Engineer: The target is a Lactobacillus 3-hydroxyacyl-[acyl-carrier-protein] dehydratase: MPINAAEIQSKLDCQPSLMLLDQVVVLDKDKQIIAQKSVSANEIYFQGHFPNNPVMPGVLLIESMVEAAKLMWDEPDLVLTQVKRGRFREMVKPGMQLTIKVIAKEKYSCQAEVLIAEKKACTADLSFRTE

The starting nanobody, numbered sequentially, is: QVQLQESGGGLVQAGGSLRLSCAASGSIDSNYAVDWDRQAPGKQRELVATILGNGLGAYADSVKGRFTISRDNAKNTVYLQMNSLKPEDTAVYYCNAIRLRGAIVIGTYWGQGTQVTVSS

Here is the predicted structure of the unmutated complex.
Amino acid sequence: MPINAAEIQSKLDCQPSLMLLDQVVVLDKDKQIIAQKSVSANEIYFQGHFPNNPVMPGVLLIESMVEAAKLMWDEPDLVLTQVKRGRFREMVKPGMQLTIKVIAKEKYSCQAEVLIAEKKACTADLSFRTE
Amino acid sequence: QVQLQESGGGLVQAGGSLRLSCAASGSIDSNYAVDWDRQAPGKQRELVATILGNGLGAYADSVKGRFTISRDNAKNTVYLQMNSLKPEDTAVYYCNAIRLRGAIVIGTYWGQGTQVTVSS
């Protein structure tokens, strides 16, 4: 059963304007999550990144993975401590649909990826600690 | 409100190294992520590397193992160390600071770019 934006906001304990993910389509707690984000031309960061060449900032690809991991572990206060093998493979532009997949490897360590359709746009191994 | 100035570009032979600097006019703290991007003639601008507010970095596949991004918040400066340079790395390199609150971008800032030319 998909988790909608209002539920995501509640689980992350955040204002709607401070979250990236639009919905969760698969959640196997502590094991895996698949979430989605639509990239709108109206996103504020496209005003400056870049004029006449809109590209979603790489940091937001990583933040979408972080948000998904927090939901997967139900730990909104996790602190990212490691990004291993972080790679950007495709540019993300307005109009694209992102799929964010996170698979737990160990407690608070995971493999994460952002996909455009079937192509990997960003991949990383992430580690966290509790606050 | 943050102004950025790139430096360190120039002409270098293939296999050589350059270190680019991105100096910020104001304080850049853990709420700022910084990207290095590049644009070669006739090509679209592409992301090269990003460094998060906590100093963790990620890279494009085309530069993995050759480029290193780092930051010195005390000096308000982000660096791109470029090793084993190839003619394909020839481009104008731009730094872009992204100010965040949570996961939301509240400001974007960029410099004018610095030319890197790698000769064979």

Analyst: All structures and binding outcomes here are computed predictions, not measurements.

Engineer: Quick sanity check on Thr50Tyr in CDR2: gain, loss, or wash?

Analyst: A large predicted loss. Thr50 rests against the target's Phe88, whereas the tyrosine variant has no reliable binding pose. The ring is probably too big for the space.

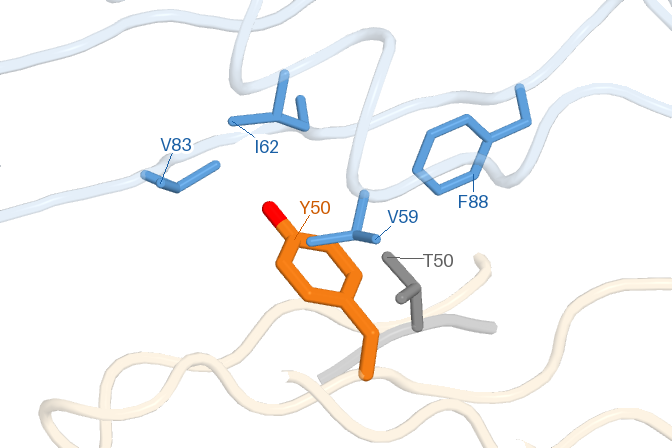
Thr50Tyr near the target's Val59, Ile62, Val83 and Phe88, with the old side chain gray, the new orange and target residues blue. These views use one predicted model apiece and draw its polar contacts as dashes; the text goes by what most predictions agree on, which may be fewer bonds.

Engineer: Is Asn54Gly + Leu100Tyr an improvement over the parent, our best design so far?

Analyst: No, it's predicted to be on par. In CDR2, Gly54 gives up a hydrogen bond to the target's Leu80 backbone. In CDR3, Leu100 only grazes the target, while tyrosine lies against its Val59 and Glu63. The effects may cancel.

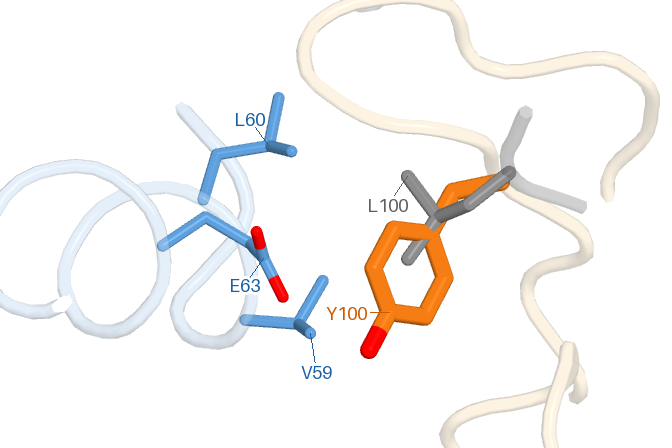
Leu100Tyr with the target's Val59, Leu60 and Glu63.

Engineer: If Ala33Thr went into CDR1, would the complex be more or less stable?

Analyst: About equally stable, as modelled. Either side chain touches the target's Val59, so the extra size seems to add little. The binder's Asp35 loses a hydrogen bond to the target's His49.

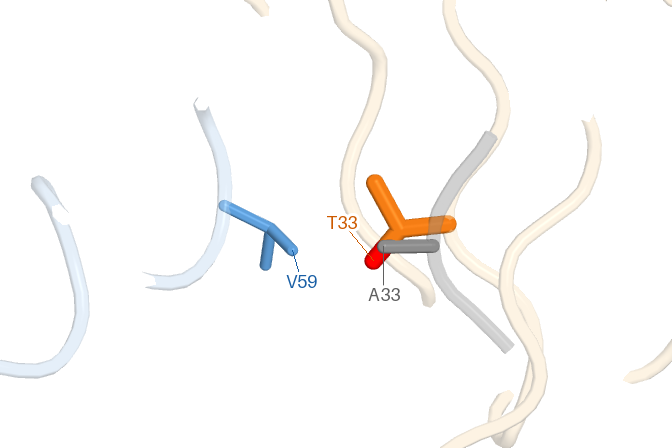
Ala33Thr beside the target's Val59.

Engineer: How would Tyr59Phe + Val105Ile change the interaction?

Analyst: It likely wouldn't change it. Binder position 59 bonds to the target's Gly86 and Phe88 through its backbone, which needs no hydroxyl. In CDR3, Ile105 keeps valine's contacts with the target's Tyr45 and Leu60 and adds Leu18, without a net predicted benefit.

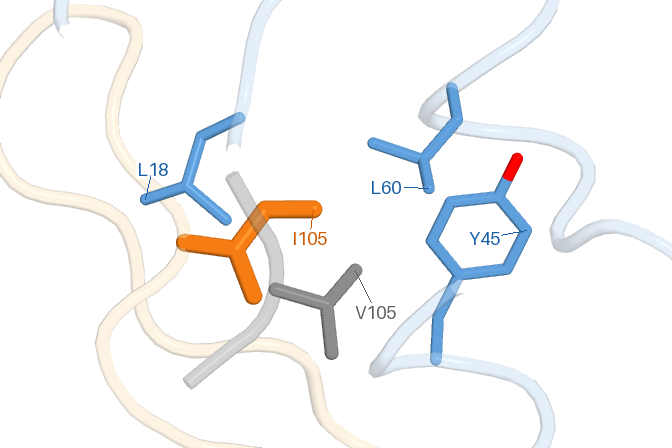
Val105Ile among the target's Leu18, Tyr45 and Leu60.

Engineer: Gly57Ala + Tyr59Phe, both in CDR2: gain, loss, or wash?

Analyst: A predicted gain, making this the parent. Ala57, like glycine, scarcely reaches the target's Val83, and Phe59 keeps the same backbone bonds. The binder's Gln44 now meets the target's Met91, but the contacts explain little. Alanine may stiffen the loop, though neither replacement is tested alone.

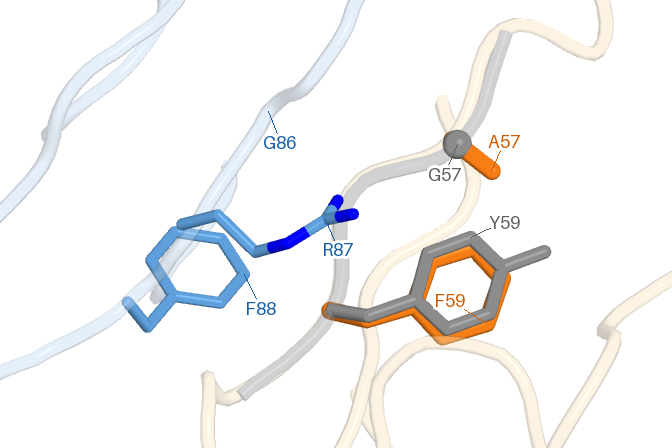
Tyr59Phe and Gly57Ala, with the target's Gly86, Arg87 and Phe88.

Engineer: Does Leu56Gln + Phe59Trp improve on the parent?

Analyst: No, it's computed to be level. Leu56 in CDR2 lies along the target's strand from Leu80 to Val83. Glutamine loses Leu80 but hydrogen-bonds to the Val83 backbone, perhaps in compensation. Trp59 preserves the backbone pairing.

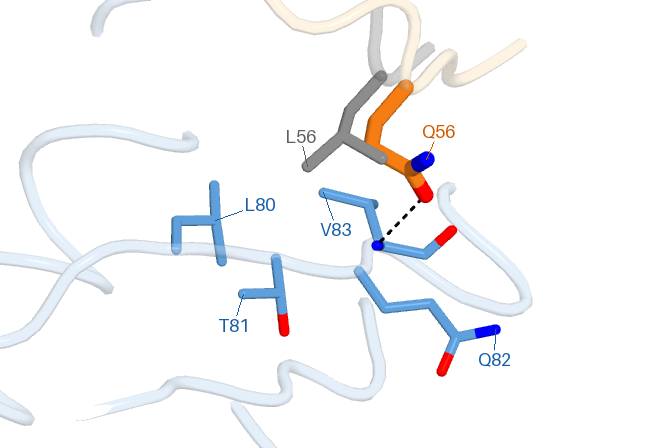
Leu56Gln along the target's Leu80 to Val83.

Engineer: With Leu56Arg, is the complex more or less stable?

Analyst: Much less stable, by prediction. Arginine bonds to the target's Thr81 backbone and still touches Val83, but abandons leucine's packing on Leu80, Thr81 and Gln82. A long, charged side chain probably suits this partly hydrophobic surface poorly.

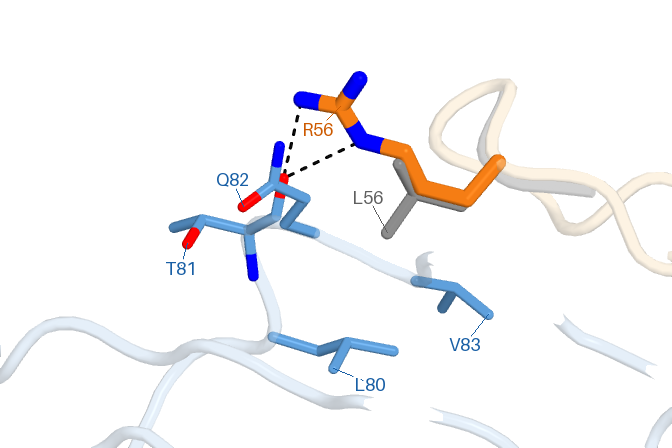
Leu56Arg beside the target's Leu80 to Val83.

Engineer: What would Thr50Asp do to the interaction?

Analyst: It's expected to weaken it greatly. Aspartate retains the contact with the target's Phe88 and adds a bond to its Val59 backbone, while the binder's Leu52 leaves the target's Ile62. Burying a charge among hydrophobic residues likely costs more than the bond repays.

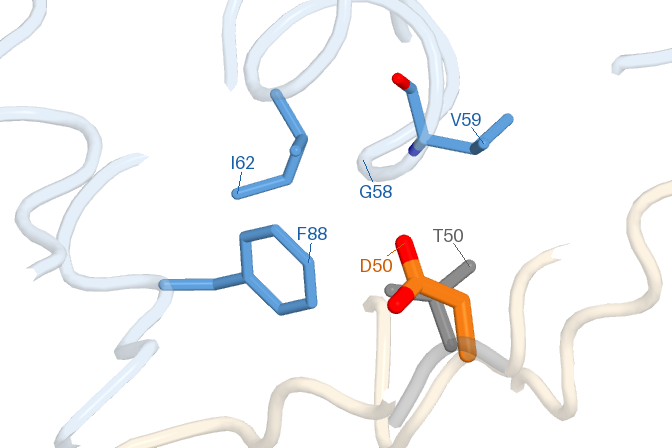
Thr50Asp with the target's Gly58, Val59, Ile62 and Phe88.

Engineer: Quick check on Asp35Gln + Leu56Val: gain, loss, or wash?

Analyst: A large predicted loss. In this parent, CDR1's Asp35 bonds to the target's His49 and Gly58 backbone; glutamine keeps only His49. The shorter Val56 reaches just Gln82 and Val83 on the target's strand, with no new hydrogen bond. Either replacement could be responsible.

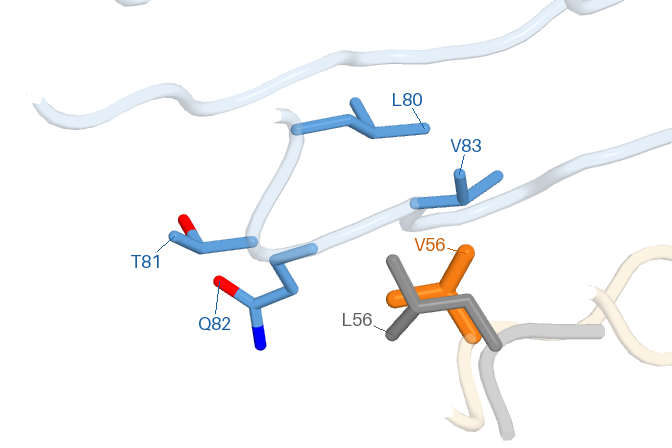
Leu56Val against the target's Leu80 to Val83.

Engineer: Is Asn54Tyr an improvement?

Analyst: No, it's a predicted step backward. The bond to the target's Leu80 backbone goes, tyrosine finds no lasting contact, and the binder's Leu52 slips off the target's Ile62. The Gly54 pair lost that bond too yet stayed level, so the ring's bulk may also matter.

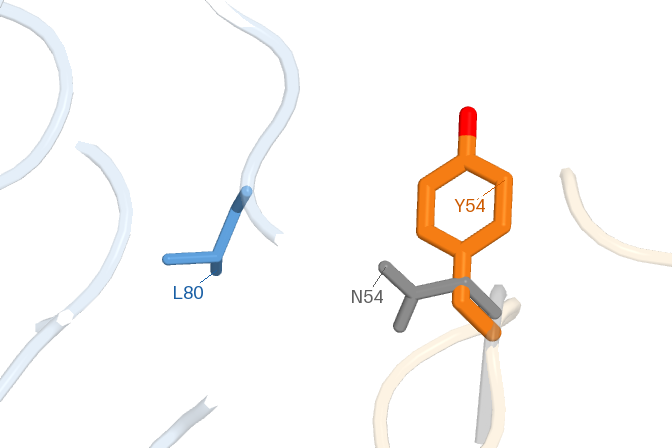
Asn54Tyr near the target's Leu80.

Engineer: Would Asp35Tyr + Leu56Ser make the complex more or less stable?

Analyst: About equally stable in the model. Tyr35 trades aspartate's hydrogen bonds for packing on the target's Pro57. Ser56 touches only the target's Val83 but, like glutamine, bonds to its backbone. The framework's Tyr94 also meets the target's His49 and Phe50, which may help offset the losses.

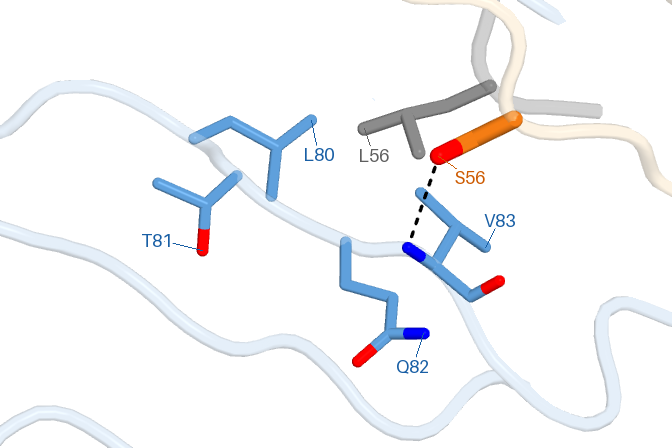
Leu56Ser alongside the target's Leu80 to Val83.

Engineer: How would Ala58Met + Thr108Asn change the interaction?

Analyst: It's predicted to strengthen it, and both carry forward. In CDR2, Ala58 touches only the target's Gly86 and Phe88; methionine also reaches Ile62, Val83, Arg87 and Cys122, apparently filling a largely hydrophobic hollow. In CDR3, Asn108 swaps threonine's packing on the target's Tyr45 for hydrogen bonds to the Tyr45 and Gln47 backbones. Either or both could help, even as the binder's Phe59 loses its bond to the target's Gly86.

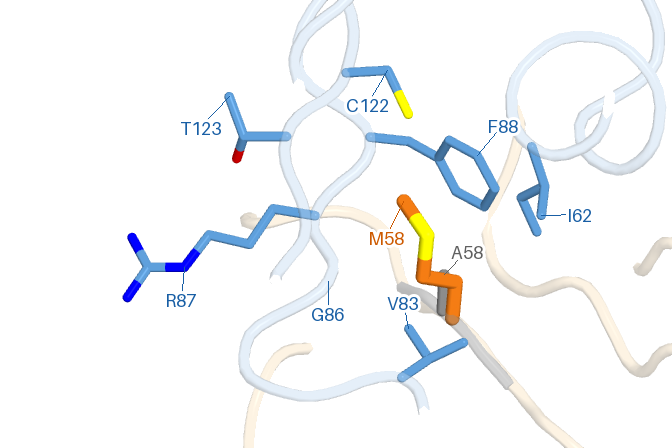
Ala58Met among the target's Ile62, Val83, Gly86, Arg87, Phe88, Cys122 and Thr123.

Engineer: Phe59Trp + Asn108Gly: gain, loss, or wash?

Analyst: A predicted loss. Trp59 keeps the backbone bond to the target's Phe88, but Gly108 has no side chain to replace asparagine's bonds. Tryptophan was tolerated in an earlier pair, so glycine is the likelier cause.

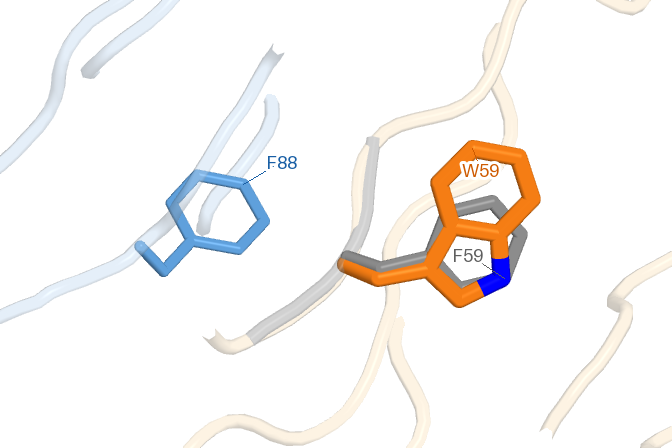
Phe59Trp next to the target's Phe88.

Engineer: Does Phe59Glu beat the parent?

Analyst: No, it's predicted to be on par. Glutamate keeps the backbone bond to the target's Phe88 and adds a salt bridge to Arg87. The price of shedding water may cancel that attraction.

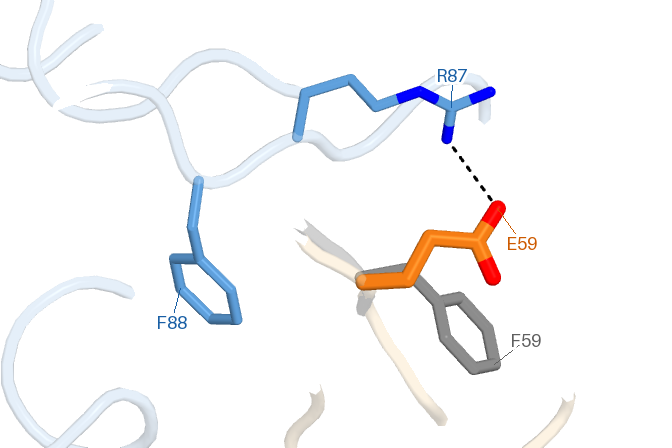
Phe59Glu with the target's Arg87 and Phe88.

Engineer: If Thr50Phe + Ala57Tyr went in, would the complex be more or less stable?

Analyst: Far less stable, as computed. Phe50 adds the target's Gly58 and Ile62 to threonine's Val59 and Phe88 contacts, but the binder's Leu52 loses Ile62. Tyr57 still only brushes the target's Val83. Crowding at position 50 would fit the Thr50Tyr result, though Tyr57 may contribute.

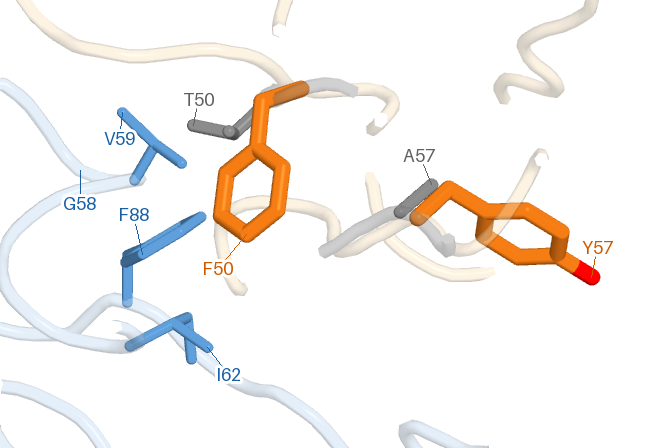
Thr50Phe and Ala57Tyr, with the target's Gly58, Val59, Ile62 and Phe88.

Engineer: How would Leu56Gly + Phe59Arg affect the interaction?

Analyst: It's expected to weaken it. Gly56 surrenders nearly all of leucine's contact with the target's strand. Arg59 makes backbone bonds to the target's Gly86 and Phe88, but brings positive charge near its Arg87. Both are plausible causes.

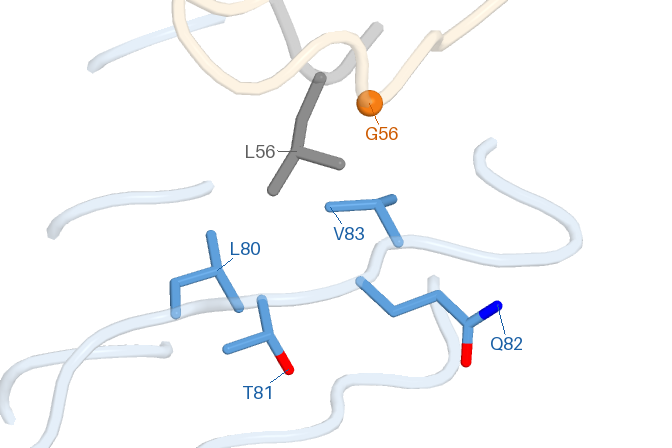
Leu56Gly by the target's Leu80 to Val83.

Engineer: Quick check on Ile104Gly in CDR3: gain, loss, or wash?

Analyst: A predicted gain, so it's kept. Isoleucine leans on the target's Ser17 and Leu18. Glycine instead forms a backbone-to-backbone hydrogen bond with Leu18, as does the binder's neighboring Ala103. Removing the branched side chain probably lets the main chains settle together.

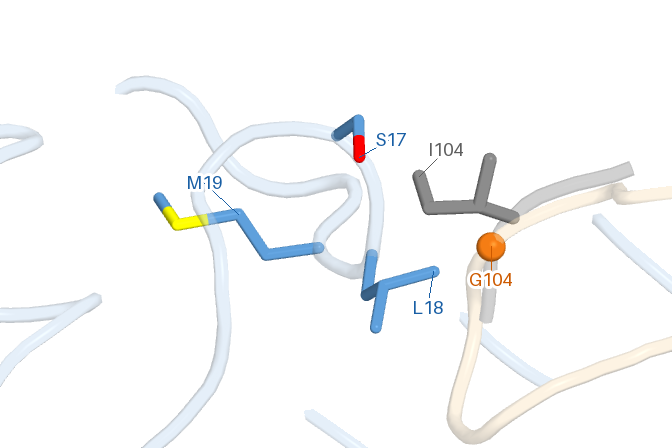
Ile104Gly with the target's Ser17, Leu18 and Met19.

Engineer: Which design is best overall?

Analyst: That one, combining Gly57Ala + Ala58Met + Tyr59Phe + Ile104Gly + Thr108Asn. It's predicted to bind far better than the start, with a confidently modelled interface.

Its sequence is: QVQLQESGGGLVQAGGSLRLSCAASGSIDSNYAVDWDRQAPGKQRELVATILGNGLAMFADSVKGRFTISRDNAKNTVYLQMNSLKPEDTAVYYCNAIRLRGAGVIGNYWGQGTQVTVSS

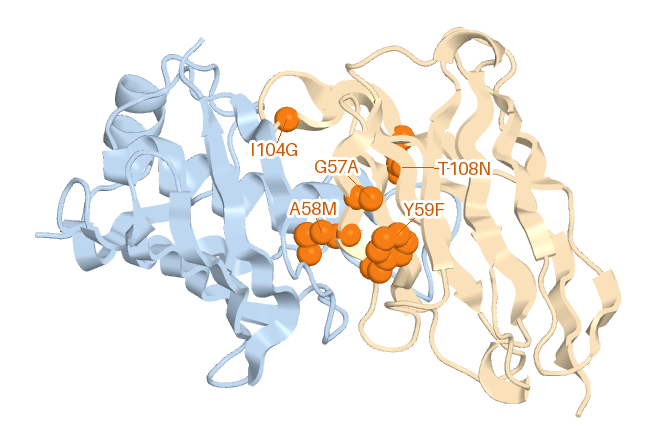
The whole final complex, with the target pale blue, the binder pale orange and side chains that differ from the start as orange spheres.

Engineer: So what does this target want from a binder?

Analyst: The predictions favor hydrophobic CDR2 side chains fitted to the target's Val59, Ile62, Val83 and Phe88: long, flexible Met58 and Leu52 alongside small, uncharged Thr50. Leu56 covers the target's strand, although glutamine or serine bonding to its backbone is tolerated in paired replacements.

They also favor hydrogen bonds to the target's main chain: binder Asn54 to Leu80, Ala103 and Gly104 to Leu18, and Asn108 to Tyr45. Binder position 59 pairs with the target's Phe88 by backbone and accepts varied side chains, while the framework's Asp61, never varied, forms salt bridges with the target's Arg87 and Arg89.

On these predictions, avoid rings or aspartate at binder position 50, tyrosine at 54 and arginine at 56. Be wary of valine or glycine at 56 and glycine at 108, though that evidence comes only from pairs.